The target is a bacterial DUF6884 domain-containing protein.

Target sequence: MSAHHRVYLVSCVSQKTPYPNRAGDLYVSPLFRKARAYVLKSGSPWFILSAEHGLVHPDDVLDPYEKTLNNMRAAERRAWAEKVQYQMETMLPDADEIVLFAGQRYREYIESWLRRRFASVQVPMRGLQIGKQLQWLSENEPC

Starting minibinder: QLAYWERVLRQMEPRLEQFRRRLAQLPPGSRRGRRLREAYDDYAERYRAAQAYYEALRRAAQQ

Structure prediction before any mutation:
């Protein structure tokens, strides 16, 4: 078993297929699809951050759901992050670096845990508006 | 196809076992124990969904 150089974490978006699907195919927004294309090109492992389920592998079969972190109180987001930490301890492979393609609400209570656990954590699209995020994903190649 | 989903199920099984071991290390009534139970129950549901999908594919392939 070998360690990976990099693992990607991608947040979900609100738009989903109306039927159960592989998590990697469940989300249909342009932002998610561009992020998926980027991480698939990398060949690195990737996981999805779901408001309903927490940490999700792209091959997990999920029903569509309506929950979003944007509508949660801070206590609820902290509870979500605690669940995600337990999931990451179980499900994430060893890696040198985490790359987050995730909004502030998804990052805010897990980022510090990730920085304590992994040598490097990158947030390449931090602070970019959605149009600039789409542009970034179109114009950049994974290393 | 069927071989792909067999691999998915086999990858999920060690994770299920690890969740169970971690639960055994926590007090059942604790907040941390309940959070881990939620994560486990959700993952087990994902596993059952993948099994159902695999069985449907198997059945269709034998038609």
């Amino acid at each position: 078993m070998s360690a990976h150089h990099r693992v990607y974490l991608v947040s979900c978006v609100s738009q989903k297929t109306p039927y159960p699907n592989r998590a990697g195919d469940l989300y249909v927004s342009p932002l998610f699809r561009k992020a998926r294309a980027y991480v698939l090109k990398s060949g690195s492992p990737w996981f999805i951050l779901s408001a309903e389920h927490g940490l999700v592998h792209p091959d997990d079969v999920l029903d569509p759901y309506e929950k979003t972190l944007n509508n949660m109180r801070a206590a609820e987001r902290r509870a979500w992050a605690e669940k995600v930490q337990y999931q990451m301890e179980t499900m994430l492979p060893d890696a040198d670096e985490i790359v987050l393609f995730a909004g502030q609400r998804y990052r805010e209570y897990i980022e510090s845990w990730l920085r304590r656990r992994f040598a490097s954590v990158q947030v390449p699209m931090r602070g970019l508006q959605i149009g600039k995020q789409l542009q970034w994903l179109s114009e950049n190649e994974p290393c | 196809q069927l071989a792909y989903w067999e691999r998915v199920l086999r990858q999920m099984e060690p994770r299920l076992e690890q969740f169970r071991r971690r639960l055994a290390q926590l007090p059942p009534g604790s907040r941390r124990g309940r959070r881990l139970r939620e994560a486990y129950d959700d993952y087990a549901e994902r596993y059952r969904a993948a099994q159902a999908y695999y069985e449907a594919l198997r059945r269709a392939a034998q038609q």

Every structure and outcome here is a computed prediction, not a measurement.

Q: For predicted binding, is a binder with lysine in place of Met12 and glutamine in place of Ala39 an improvement or a regression?

A: A large regression. Met12, on the binder's first helix, only grazes the target's Asp60, while Ala39, on the second, rests against the target's Gln87. The variant has no reliable modelled position, perhaps because glutamine crowds a spot suited to alanine.

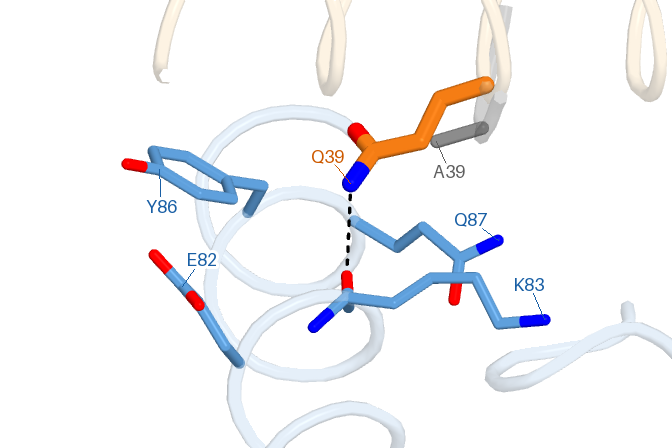
Glutamine (orange) in place of Ala39 (gray), with target residues Glu82, Lys83, Tyr86 and Gln87 (blue). Throughout, dashed lines are the polar contacts of just the one model drawn; a bond that most other predictions lack is treated as absent in the text.

Q: Is the interaction likely to be reinforced by tryptophan in place of Arg35 and isoleucine in place of Arg46?

A: No, likely badly undermined. Both arginines sit on the binder's second helix. Arg35 lies against the target's Ala79 and Tyr86 and forms a salt bridge with Glu82. Arg46 reaches a target loop, pairing with Asp60 and hydrogen bonding to the backbone of His53 and Leu55. Neither replacement carries a charge, and no dependable complex emerges.

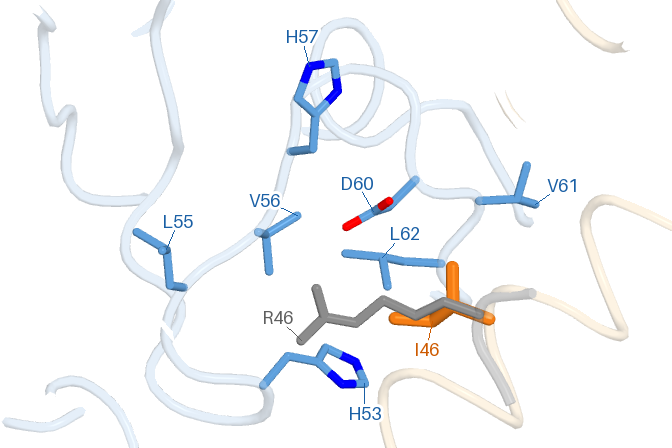
Isoleucine in place of Arg46, overlaid on the earlier pose beside target His53, Leu55 and Asp60.

Q: Does tyrosine in place of Arg35, with tryptophan in place of Tyr43, improve predicted binding?

A: No, it makes it far worse. The binder's Tyr43 normally leans on the target's Met91. Larger rings there and beside the target's Glu82 may fit poorly, but the variant's placement is too uncertain to tell.

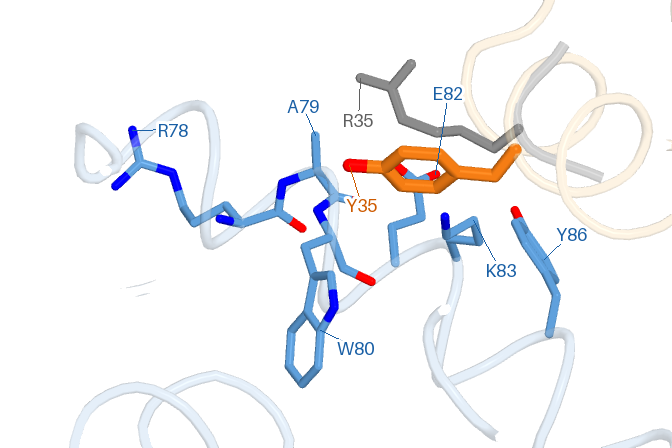
Tyrosine in place of Arg35, overlaid on the earlier pose beside target Ala79, Glu82 and Tyr86.

Q: Is a variant with aspartate in place of Glu38 and phenylalanine in place of Tyr43 predicted to be the better binder?

A: No, predicted much worse. Glu38 merely brushes the target's Lys83, and phenylalanine keeps the ring that meets the target's Met91. Yet trimming one methylene and one hydroxyl leaves no convincing bound arrangement, which the old contacts don't explain.

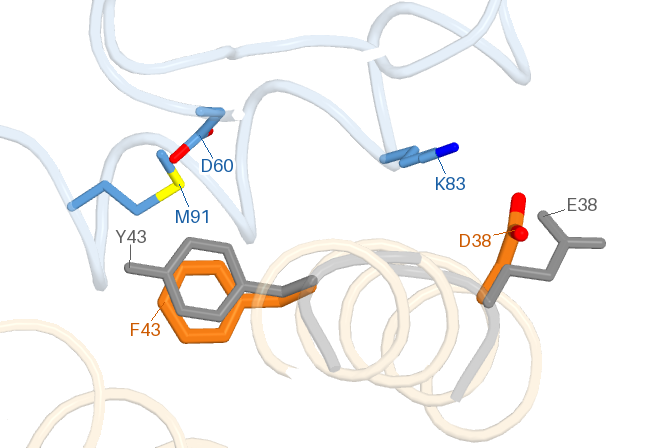
Phenylalanine in place of Tyr43 and aspartate in place of Glu38, with target Asp60, Lys83 and Met91.

Q: Is aspartate in place of Met12, with histidine in place of Arg35, a predicted improvement or regression?

A: A steep regression, with no trustworthy geometry. Aspartate would bring negative charge near the target's Asp60, and histidine may not lie along the target's Glu82 and Tyr86 as flexible arginine does. Either could be responsible.

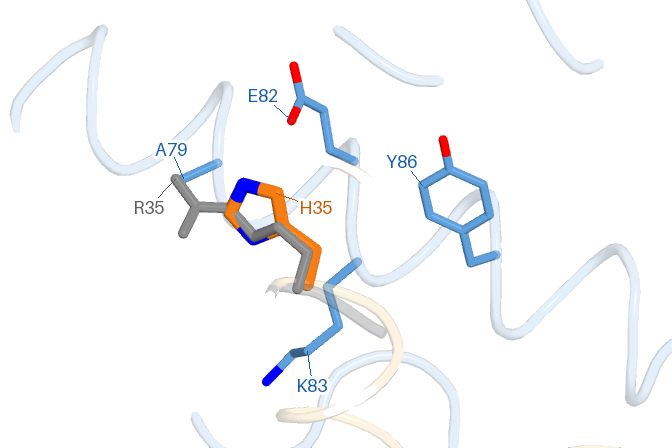
Histidine in place of Arg35, with target Ala79, Glu82, Lys83 and Tyr86.

Q: Are lysines in place of the binder's Arg22 and Arg35 likely to reinforce the interaction?

A: No, it is likely left as is. Lys22 trades a salt bridge with the target's Glu89 for hydrogen bonds to that residue's backbone and neighboring Thr90. Lys35 loses its salt bridge but still touches the target's Glu82 and Tyr86. Neither bridge seems essential. The starting sequence remains the working design.

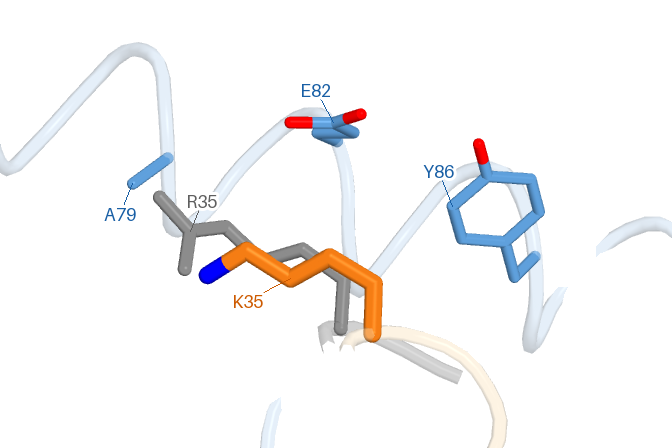
Lysine in place of Arg35, with target Ala79, Glu82 and Tyr86.

Q: Does tyrosine in place of Arg35, with asparagine in place of Arg46, improve modelled binding?

A: No, it becomes much worse, and the binder cannot be placed reliably. Asparagine can donate hydrogen bonds, but it is probably too short to reproduce arginine's hold on the target's His53 and Leu55, and it has no charge for Asp60. The tyrosine may also contribute.

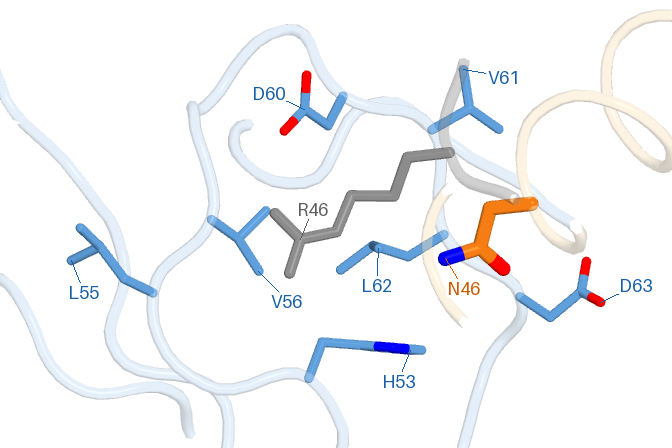
Asparagine in place of Arg46, with target His53, Leu55, Asp60 and Leu62.

Q: Is a better binder predicted with glutamines in place of Ala39 and Arg46?

A: No, a far worse one, with no clear docking position. Glutamine reaches further than asparagine but still cannot form a salt bridge with the target's Asp60. Added bulk beside the target's Gln87 is again a suspect too.

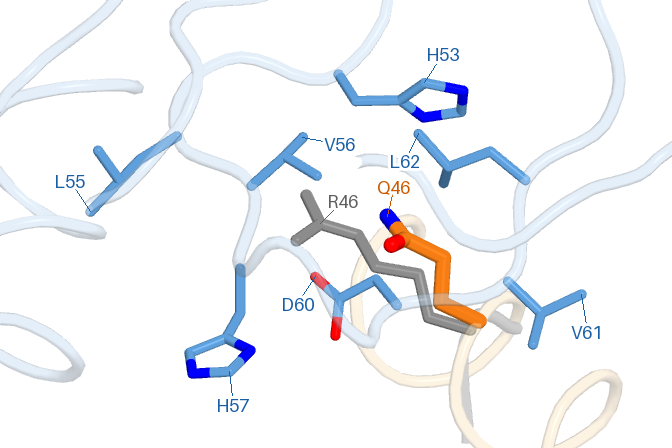
Glutamine in place of Arg46, overlaid on the earlier pose beside target His53, Leu55 and Asp60.

Q: For computed binding, is glutamate in place of Trp5, with phenylalanine in place of Ala50, an improvement or a regression?

A: A severe regression. The binder's Trp5 lies against the target's Arg22 and Val61, and its Ala50 just reaches that same valine. Removing one broad ring and inserting another may spoil the fit, though the new contacts cannot be established.

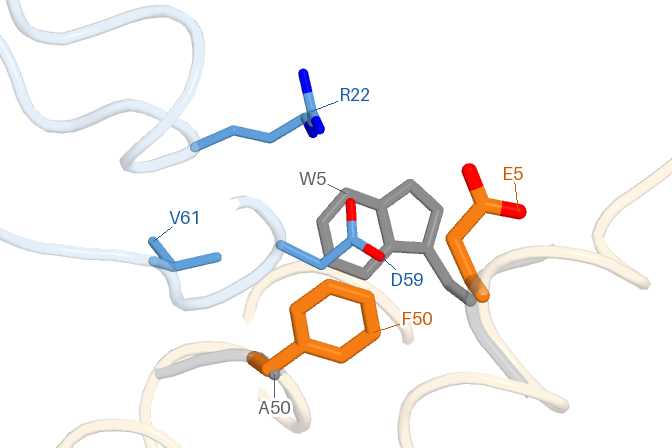
Glutamate in place of Trp5 and phenylalanine in place of Ala50, overlaid on the earlier pose beside target Arg22, Asp59 and Val61.

Q: Is the interaction likely to be reinforced by alanine in place of Gln18 and serine in place of Ala39?

A: No, likely undermined. Ala18 nearly loses touch with the target's Thr90, while Ser39 stays against Gln87. The binder's Phe19 gains contact with the target's Met91, and its Arg32 pairs with the target's Glu89, without rescuing the variant. The cost could come from lost packing or from a poorly accommodated serine hydroxyl.

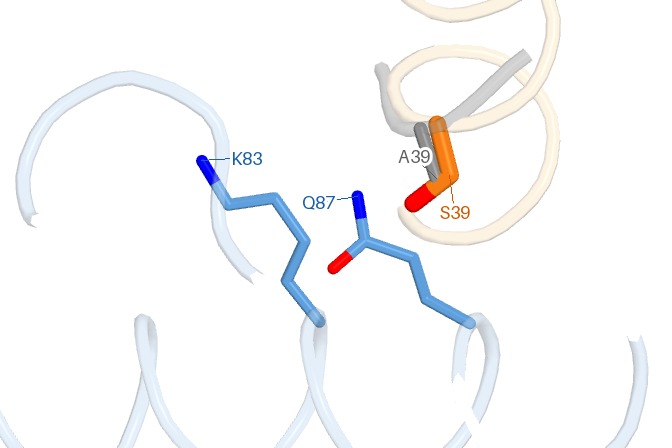
Serine in place of Ala39, with target Lys83 and Gln87.

Q: Do leucines in place of Ala39 and Asp42 improve predicted binding?

A: No, they make it far worse, leaving the complex ill defined. The binder's Asp42 hydrogen bonds to the target's His53, which a leucine side chain cannot do. Leu39 also demands more room beside the target's Gln87, so both substitutions plausibly hurt.

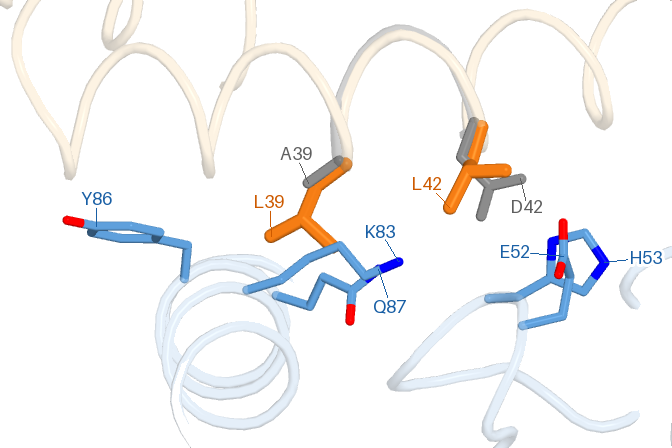
Leucines in place of Ala39 and Asp42, overlaid on the earlier pose beside target His53, Lys83 and Gln87.

Q: Is a variant with lysine in place of Arg32 and phenylalanine in place of Tyr53 predicted to be the better binder?

A: Yes, predicted better. Lys32 gives up a hydrogen bond to the target's Tyr86 but stays against it. The binder's Tyr53 has no steady partner, whereas Phe53 settles onto the target's Val61. That new hydrophobic contact is a plausible source of the gain, although this round cannot separate the substitutions. Both enter the working design.

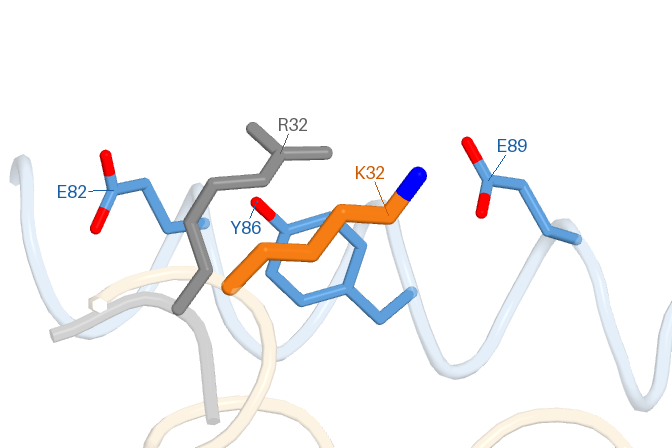
Lysine in place of Arg32, with target Glu82, Tyr86 and Glu89.

Q: Is asparagine in place of Val8, with valine in place of Lys32, a predicted improvement or regression over the working design?

A: A regression. Val8 sits against the target's Asp59, which Asn8 hardly reaches, though the binder's Trp5 now meets it. Val32 keeps contact with the target's Tyr86, while the binder's Arg22 loses its packing against the target's Glu89. Looser packing along the first helix may explain the decline.

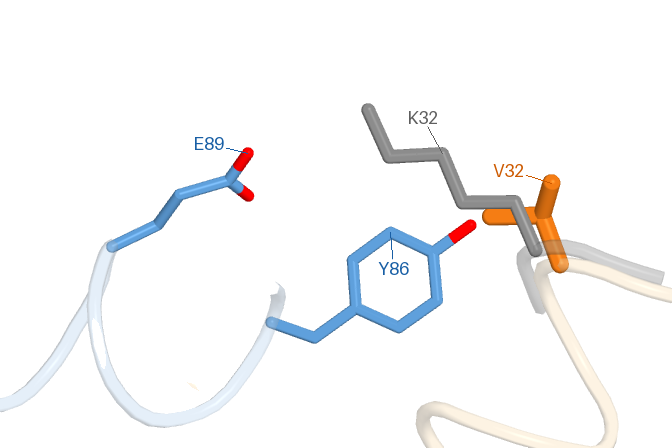
Valine in place of Lys32, with target Tyr86 and Glu89.

Q: Is the interaction likely to be reinforced by phenylalanine in place of Arg35 and isoleucine in place of Arg46?

A: No, likely greatly weakened. Phe35 spreads over the target helix from Ala79 to Tyr86, and Ile46 touches the target's His53, Asp60 and Leu62, but both salt bridges and the backbone hydrogen bonds disappear. The binder's Arg15 and Glu38 gain contacts, while its Tyr43 and Ala49 leave the target's Met91 and Val61. Nonpolar contact seems a poor replacement for Arg46's polar network.

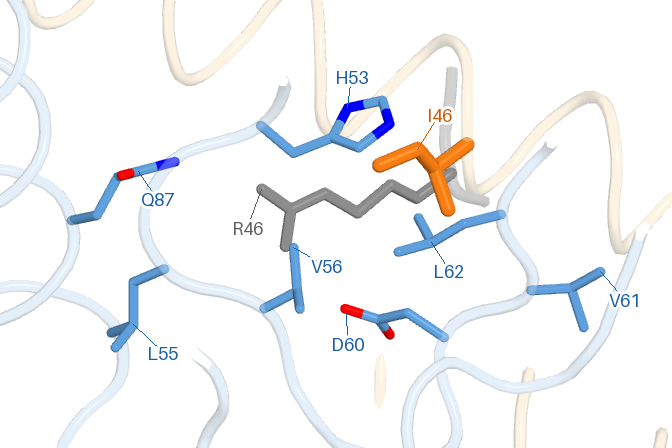
Isoleucine in place of Arg46, with target His53, Leu55, Asp60 and Leu62.

Q: Does tyrosine in place of Arg15, with valine in place of Tyr43, improve computed binding?

A: No, it makes it much worse. Tyr15 presses against the target's Thr90 and Met91, which Arg15 only skims, but Val43 scarcely reaches Met91. The binder's Ala39 and Asp42 gain polar contacts, while its Arg22 loses packing on the target's Glu89. A ring at position 15 apparently cannot make up for the one lost at 43.

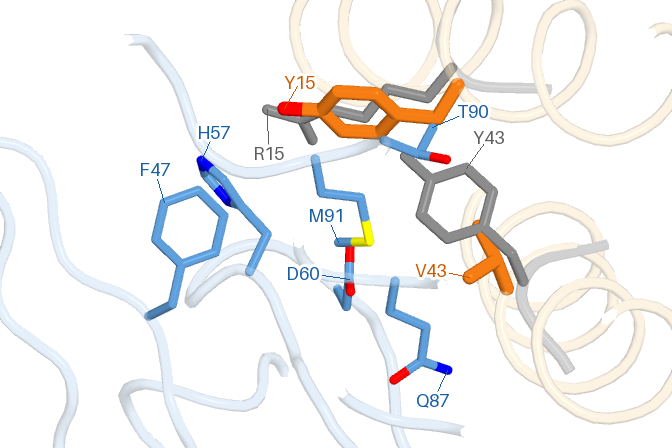
Tyrosine in place of Arg15 and valine in place of Tyr43, with target Gln87, Thr90 and Met91.

Q: Is a better binder predicted with alanine in place of Gln18 and arginine in place of Phe53?

A: Yes, predicted better, and both join the working design. Arg53 keeps the contact with the target's Val61 and adds a hydrogen bond to the backbone of its Pro20. Arginine suits that double role, with a long stem for packing and a polar tip. Ala18 again largely lets go of the target's Thr90, so the contacts point toward Arg53, though neither substitution is tested alone.

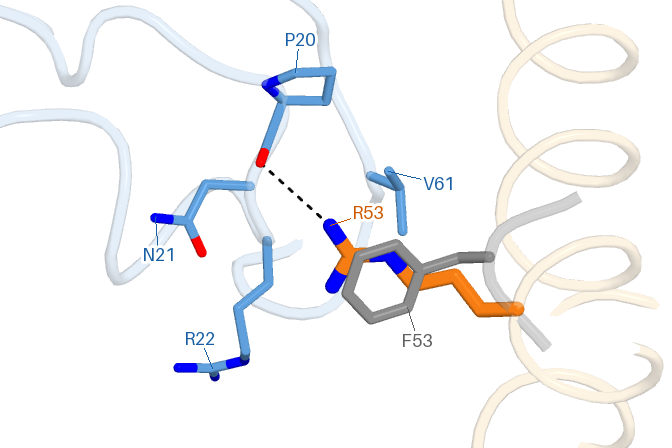
Arginine in place of Phe53, with target Pro20, Asn21, Arg22 and Val61.

Q: For predicted binding, is leucine in place of Arg15, with asparagine in place of Arg35, an improvement or a regression?

A: A large regression. Arg15 now rests on the target's Met91, and leucine does likewise. Asn35 swaps the salt bridge and packing with the target's Glu82 for a hydrogen bond, still touching Tyr86. The binder's Arg53 also slips off the target's Val61. Lost packing may contribute, but these modest shifts don't fully explain the drop.

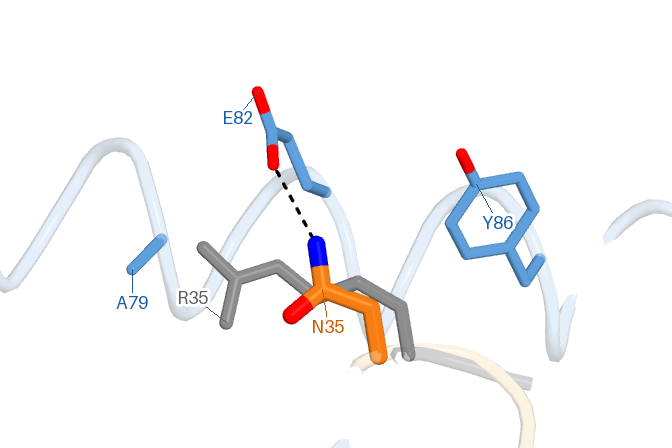
Asparagine in place of Arg35, with target Ala79, Glu82 and Tyr86.

Q: Is the interaction likely to be reinforced by methionine in place of Lys32 and leucine in place of Arg35?

A: No, likely left as is, so neither is kept. Met32 stays against the target's Tyr86, and Leu35 touches Glu82 without a salt bridge. The binder's Phe19 gains contact with the target's Gln87, and its Arg22 hydrogen bonds to the Tyr86 backbone. These additions may compensate, and positive charge at positions 32 and 35 appears dispensable here.

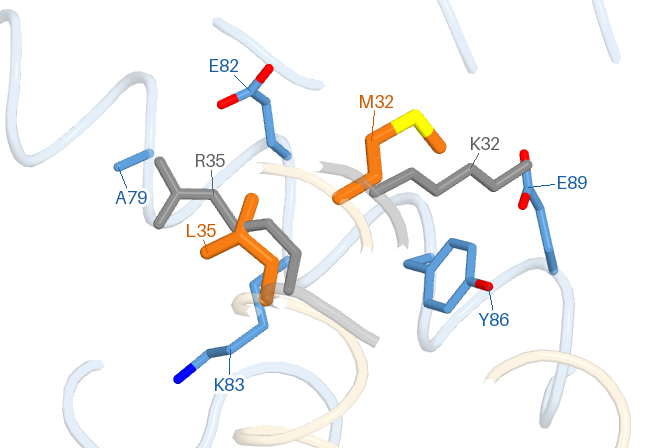
Leucine in place of Arg35 and methionine in place of Lys32, with target Glu82, Tyr86 and Glu89.

The best design overall has alanine in place of Gln18, lysine in place of Arg32 and arginine in place of Tyr53. It is predicted to bind far better than the start, with a confidently modelled interface.

Final sequence: QLAYWERVLRQMEPRLEAFRRRLAQLPPGSRKGRRLREAYDDYAERYRAAQARYEALRRAAQQ

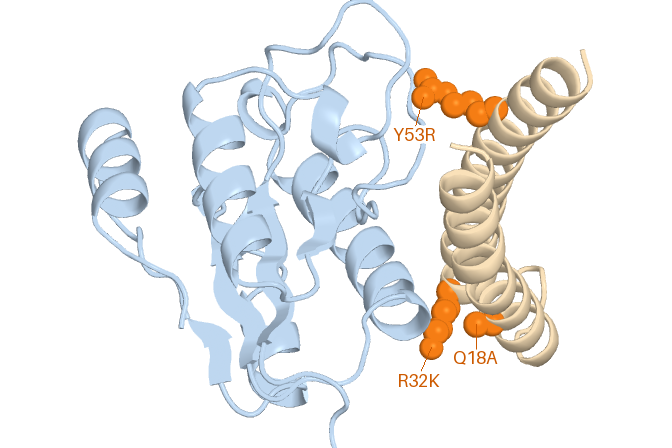
The final complex, with the target pale blue, the binder pale orange and side chains that differ from the start as orange spheres.

Along the target's loops, the predictions favor polar contacts supported by packing. The binder's Arg46 engages Asp60 and the backbone of His53 and Leu55, its Asp42 bonds to His53, and its Arg53 spans Val61 and Pro20. The binder's Tyr4, Trp5, Val8 and Ala49 supply aromatic and small nonpolar surfaces around the target's Asp59 and Val61.

Along the target's helix, they favor the binder's aromatic Phe19 and Tyr43, together with Arg15, around Met91, and a small alanine at 39 facing Gln87. The binder's Arg22 and Arg31 pair with the target's Glu89 and Glu82. Binder positions 32 and 35 accept fairly long, nonaromatic side chains, charged or not.

The predictions argue against replacing Arg46 or Tyr43, enlarging Ala39, or putting a ring or asparagine at 35. Because every substitution comes paired with another, these cautions rest on recurring patterns rather than isolated effects.